Side-chain changes in a minibinder against a Kordiimonas Lrp/AsnC regulator

The target is an Lrp/AsnC family transcriptional regulator from Kordiimonas.

Target sequence: MSSGDSIDNKILALLRENARMPLTEISKRINRSRTAVQARIHKLETTGVIKGYTILQTPYESDQITAIITVYLHERLSPEGVVDELKQLPEIRTCYQVSGDADLVIEIAQVAHDRIQEICKMLWDHENVRLTETVFIMNSLINN

Starting minibinder: GSSYEYEIILDEDGIVSLRVTDPNGNVTEFLLPLRIDPDSPAHRERRDEMWDAFVEGFEAAREILEQMRRERQ

The predicted pose of the binder on its target:
Amino acid sequence: MSSGDSIDNKILALLRENARMPLTEISKRINRSRTAVQARIHKLETTGVIKGYTILQTPYESDQITAIITVYLHERLSPEGVVDELKQLPEIRTCYQVSGDADLVIEIAQVAHDRIQEICKMLWDHENVRLTETVFIMNSLINN
Amino acid sequence: GSSYEYEIILDEDGIVSLRVTDPNGNVTEFLLPLRIDPDSPAHRERRDEMWDAFVEGFEAAREILEQMRRERQ
């Protein structure tokens, strides 16, 4: 799929601003017919350029924790086994392979401490994991 | 103006913490990163205990931060 189409990029930008923007408003902003806009959005969806839609919601005020886990591997060039297990977990916000002494940096979304411990136990039990360092997020000081 | 005192503590189990003493002399310890070596027999035997201590330290630290915010408002 070509990602360089100017019209498609404009549609994507508008949908990132407001995924519920009416077709009539999108049509007006990019000066295309509603039918043309709808066809382009459908194509973006069916070709996987738009993988889906989600919402942003206010977290519960219960004891939800965001954690960062730094992982050191025995076999640094072969992270696939660990990464494949992490992919199975809906709480993994992202996993970065990083330069430097550490190998992976994992961000865990808002979940209870017990669930974070379960995730850590999977890592601790994995044969390729040499060391983990876990911190909990005490405060988010910049929220862009 | 800081009337808070800070000290890094390494206990006999290898757990690293930050000890904070408030102006009234109350002491609280924050666990620094929980470091677990799965190949260490000592860590494998005590990992649940180490986790519980880490969570308790975090909860105490969060309470101190919340109290400081209330006093600043």

All structures and outcomes described here were predicted by a model, and none was measured.

For the first candidate, Arg47Leu/Arg69Gln, the model expected binding to fall far below that of the starting design. The binder's helical Arg47 had rested against target Trp124 and formed a salt bridge with Asp125, whereas Arg69 only grazed target Asn139. The candidate could not be placed reliably on the target. Leucine cannot make a salt bridge, so position 47 was the likelier cause, although the changes were not tested separately.

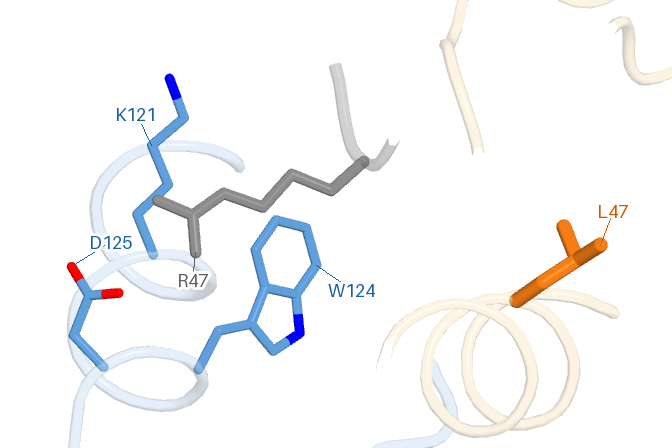
Arg47Leu, overlaid on the earlier pose near target Lys121, Trp124 and Asp125, with the old side chain gray, the new one orange and target residues blue. In every panel, a dashed line is a polar contact in that particular model; the text goes by what most predictions agree on, which may be fewer bonds.

When it came to Phe58Asp/Arg62Met, predicted binding got much worse. Phe58, on the binder's helix, had lain against target Ile65, His113, Phe136 and Met138, while Arg62 just brushed Ile65 and Met138. No dependable binding mode emerged. A short, charged aspartate probably suited this largely nonpolar patch poorly.

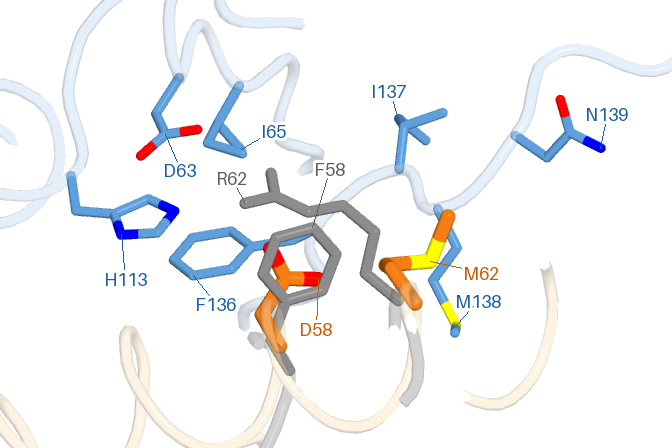
Phe58Asp/Arg62Met, overlaid on the earlier pose near target Ile65, His113, Phe136 and Met138.

The Asp37Gly/Phe58Arg substitutions sharply reduced predicted affinity. Asp37, in the binder's strand, had only skimmed target Arg130 and Leu131, and the new complex was too uncertain to interpret. Both charged replacements for Phe58 had now fared badly, suggesting a need for an uncharged ring, though each came with a second change and glycine may also have loosened the strand.

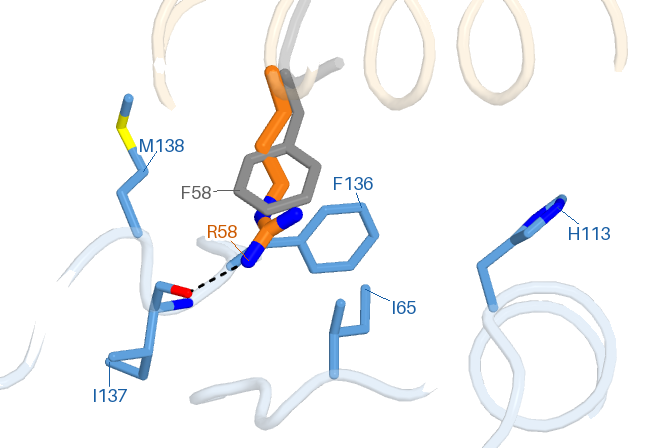
Phe58Arg beside target Ile65, His113, Phe136 and Met138.

In the Asp39Asn/Trp51Gly variant, the modelled interaction was greatly weakened. The binder's loop residue Asp39 had hydrogen-bonded to target His74, and its helical Trp51 had covered target Ile116, Gln117, Cys120 and Phe136. The model found no convincing arrangement for the complex. Asparagine can still hydrogen-bond, but glycine removes the whole indole ring and destabilizes helices, so Trp51Gly was the stronger suspect.

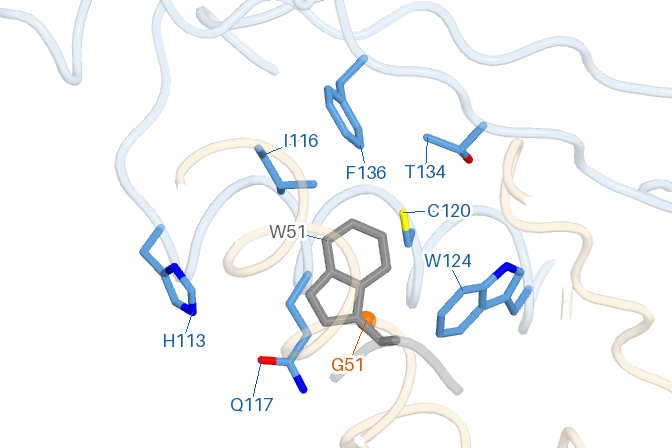
Trp51Gly beside target Ile116, Gln117, Cys120 and Phe136.

As far as predicted binding went, Glu59Phe was beneficial. The helical glutamate had leaned on target His113, whereas the phenylalanine packed against target Ile65. The binder's Arg62 also gained a hydrogen bond to the backbone of target Ser62. The ring plausibly extended the hydrophobic contact made by neighboring Phe58. This single change was carried forward as the running best.

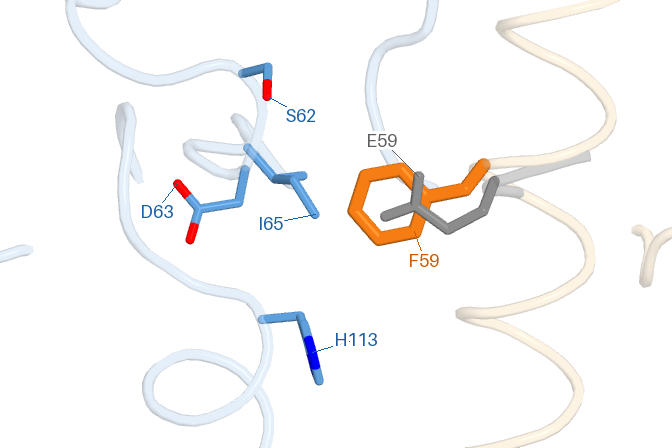
Glu59Phe beside target Ser62, Asp63, Ile65 and His113.

For Pro33Val/Ile36Gln, the model expected binding to rise. In the running best, the binder's loop residue Pro33 made only glancing contact with target Glu133, Thr134 and Val135, but valine settled against Val135. In the binder's strand, Gln36 kept isoleucine's packing on target Trp124 and its backbone hydrogen bond with Thr132. Binder Trp51 lost a contact with Trp124. Snugger nonpolar packing at position 33 may have helped, but neither change could be credited alone. Both joined the running best.

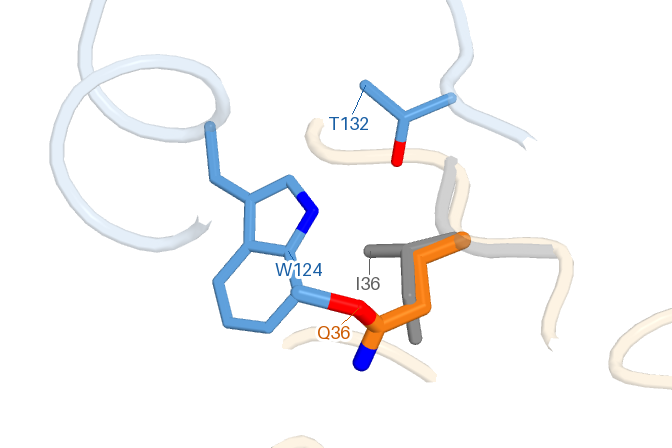
Ile36Gln beside target Trp124 and Thr132.

With Asp48Glu/Phe58Tyr, predicted binding stayed about where it was. On the binder's helix, Glu48 retained aspartate's hydrogen bond to target Gln117 and salt bridge with Lys121. Tyr58 still lay against target Ile65, Phe136 and Met138, and replaced packing on Ile137 with a hydrogen bond to its backbone. Binder Arg62 picked up contact with Met138, while binder Val55 and Leu65 lost theirs with Phe136 and Met138, respectively. Keeping the acid and the ring apparently preserved what mattered, but neither change was adopted.

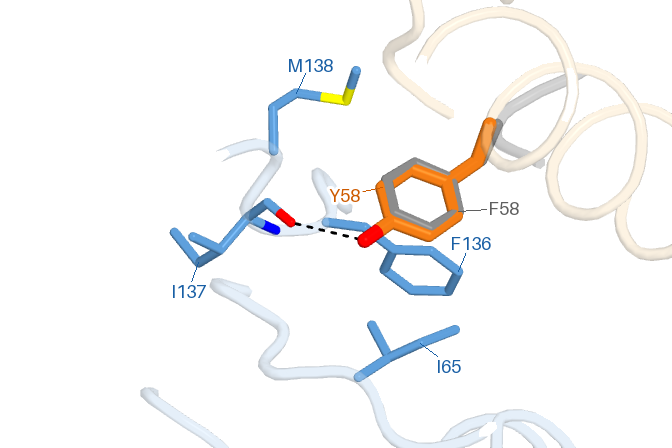
Phe58Tyr beside target Ile65, Phe136, Ile137 and Met138.

The Leu34Glu/Phe54Ile substitutions greatly reduced predicted affinity. The binder's Leu34 had paired backbone to backbone with target Thr134, and its helical Phe54 had rested on the target strand at Thr134, Val135 and Phe136. The candidate's placement was unreliable. Isoleucine may have been too small to replace the ring, or glutamate may have disturbed the strand pairing.

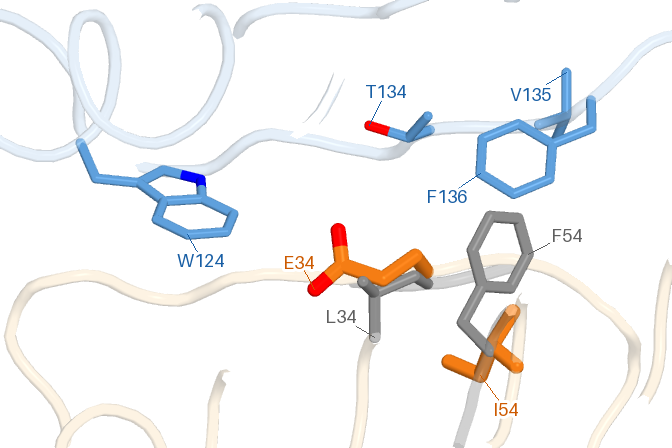
Leu34Glu/Phe54Ile beside target Trp124, Thr134, Val135 and Phe136.

In the Gly1Ser variant, the modelled interaction was essentially preserved. Neither residue at the binder's amino terminus made lasting contact with the target, and the running best stood.

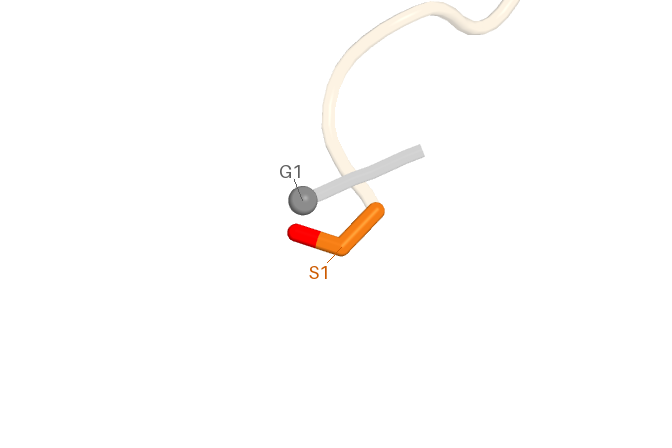
Gly1Ser, with no target residue close enough to draw.

For predicted binding, Leu34Arg/Gln36Asn was detrimental. Both binder strand positions kept their backbone hydrogen bonds, to target Thr134 and Thr132 respectively, and Asn36 still touched Trp124. The only contact lost was between binder Val55 and target Phe136, which did not clearly explain the result. Position 34 may prefer a nonpolar residue, since both candidates with a charge there fell behind, but asparagine's shorter reach could also have contributed.

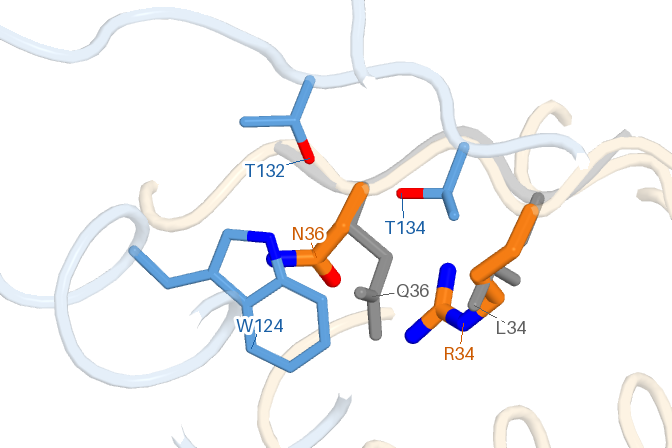
Leu34Arg/Gln36Asn beside target Trp124, Thr132 and Thr134.

For Arg35Lys/Arg62Glu, the model expected binding to fall. In the binder's strand, Lys35 kept the packing and salt bridge with target Glu133 but lost arginine's contact with Leu131. On the helix, Glu62 gave up the hydrogen bond to the backbone of target Ser62 and merely grazed Met138. Arginine offers a broad, flat group that donates hydrogen bonds, and losing it at either position could have mattered.

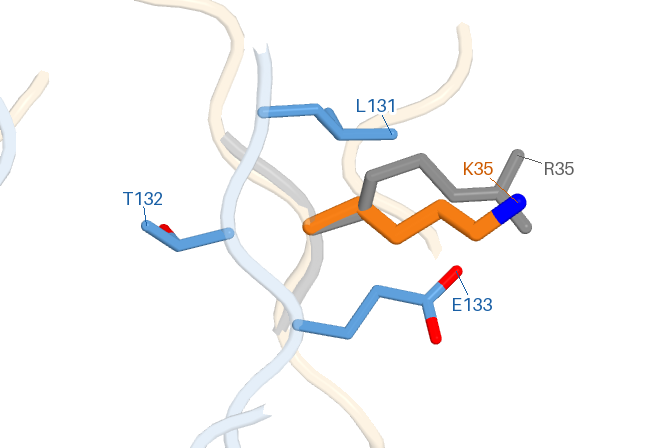
Arg35Lys beside target Leu131, Thr132 and Glu133.

When it came to Ala60Ile, predicted binding hardly moved. Although this helix position adjoined the binder's Phe59, neither side chain engaged the target consistently, so the added bulk presumably had nothing to bury. The change was not kept.

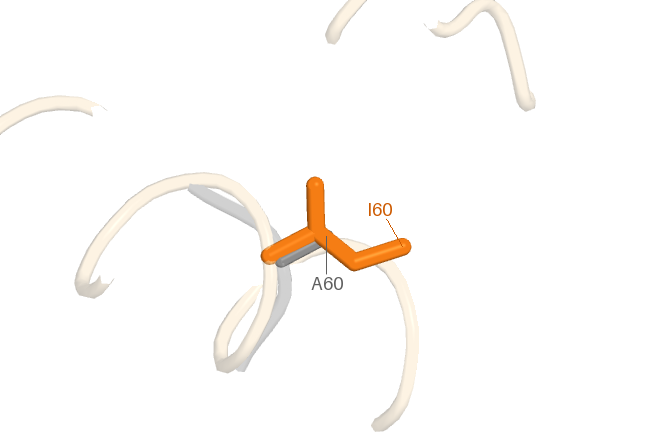
Ala60Ile, with no target residue close enough to draw.

The Leu18Val/Pro38Leu substitutions enhanced predicted affinity. Binder position 18 stayed clear of the target. In the loop after the binder's strand, Pro38 had packed only on target Trp124, whereas Leu38 also reached Arg130 and Leu131 and formed a backbone hydrogen bond with Arg130. Unlike proline, leucine has a backbone NH and more conformational freedom, which may have let the strand pairing extend. Binder Trp51 regained target Trp124 and binder Arg62 packed on Met138, while binder Asp39 lost its hydrogen bond to His74. The contacts pointed to Pro38Leu, though it was not tested alone, and both changes entered the running best.

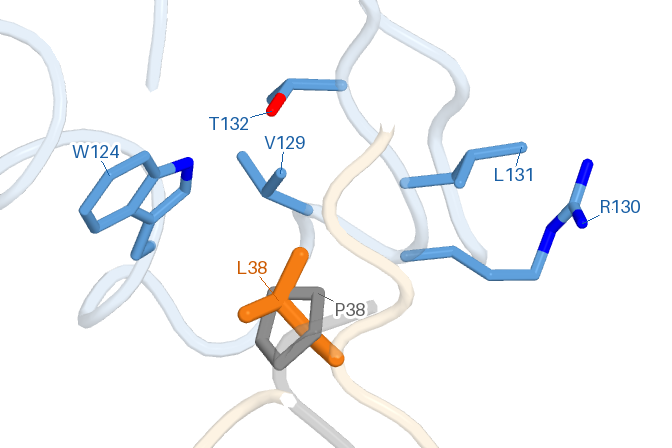
Pro38Leu beside target Trp124, Arg130, Leu131 and Thr132.

In the Asn26Glu/Arg46Asn variant, the modelled interaction was largely preserved. Neither the binder's loop position 26 nor its helix position 46 held a contact with the target, before or after. The shift toward negative charge brought no evident benefit and was not retained.

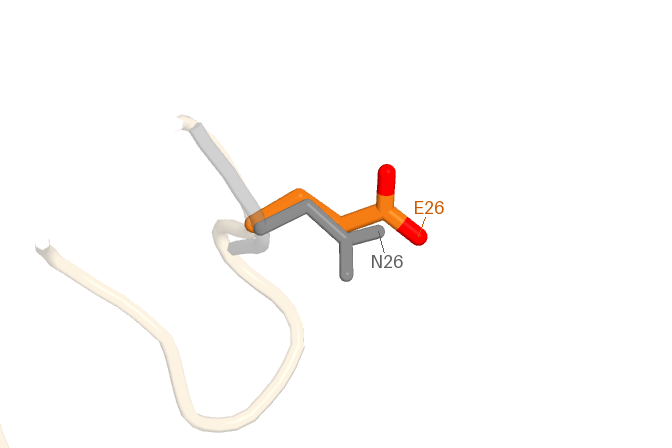
Asn26Glu, with no target residue close enough to draw.

As far as predicted binding went, Ser3Asn was neutral. This binder loop position had no persistent target contact with either residue. Binder Leu65 lost its packing on target Met138 at no apparent cost, and the running best was unchanged.

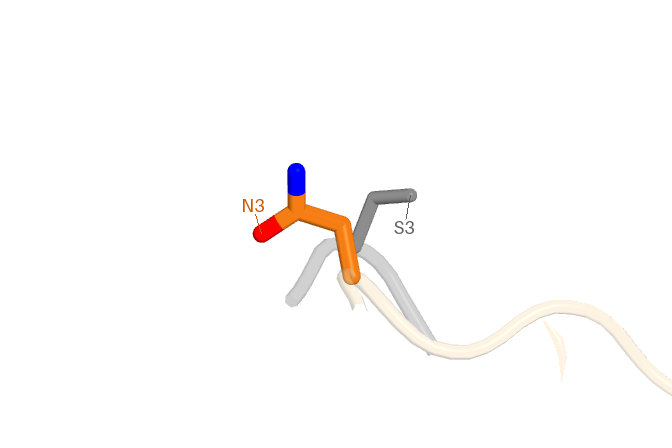
Ser3Asn, with no target residue close enough to draw.

For Ile9Leu, the model expected binding to hold. The change swapped similar hydrophobic residues at a binder position that did not steadily touch the target, and it was not carried forward.

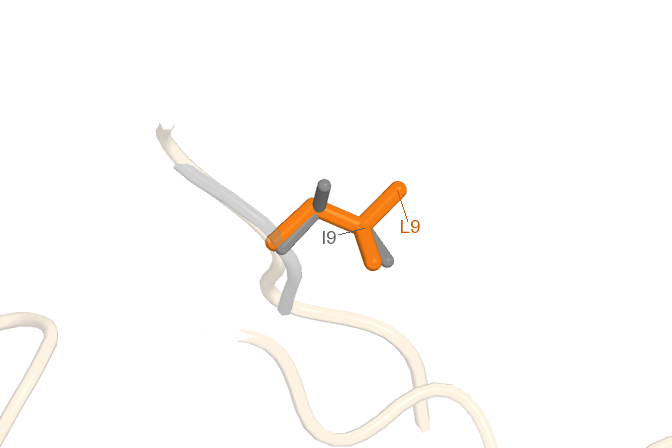
Ile9Leu, with no target residue close enough to draw.

The best design overall carried Leu18Val/Pro33Val/Ile36Gln/Pro38Leu/Glu59Phe. It was predicted to bind far better than the starting design, with a confidently modelled interface.

Final minibinder: GSSYEYEIILDEDGIVSVRVTDPNGNVTEFLLVLRQDLDSPAHRERRDEMWDAFVEGFFAAREILEQMRRERQ

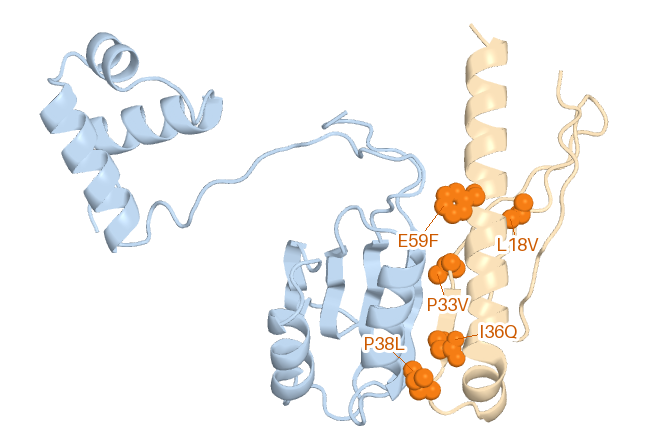
The whole final complex, with the target pale blue, the binder pale orange and the side chains that differ from the start as orange spheres.

Against this target, the predictions favor a binder that pairs with the exposed strand and lays a helix alongside. Binder positions 34, 36 and 38 supply backbone hydrogen bonds to target Thr134, Thr132 and Arg130. The favored side chains along this stretch are valine at 33 against target Val135, leucine at 34, arginine at 35 against Leu131 and Glu133, glutamine at 36 against Trp124, and leucine rather than proline at 38.

On the binder's helix, the predictions favor aromatic rings: Trp51 over target Ile116, Cys120 and Trp124, Phe54 on Val135 and Phe136, phenylalanine or tyrosine at 58 against Ile65 and Met138, and Phe59 against Asp63, Ile65 and His113. Around them, they favor binder Arg47 facing target Asp125, an acid at 48 facing Gln117 and Lys121, and Arg62 reaching the backbone of target Ser62.

Although the evidence comes from paired changes, the predictions argue against charge at binder positions 34 and 58, smaller side chains at 51 and 54, and replacing the arginines at 35, 47 and 62. Changes made only at positions away from the target offered no predicted gain.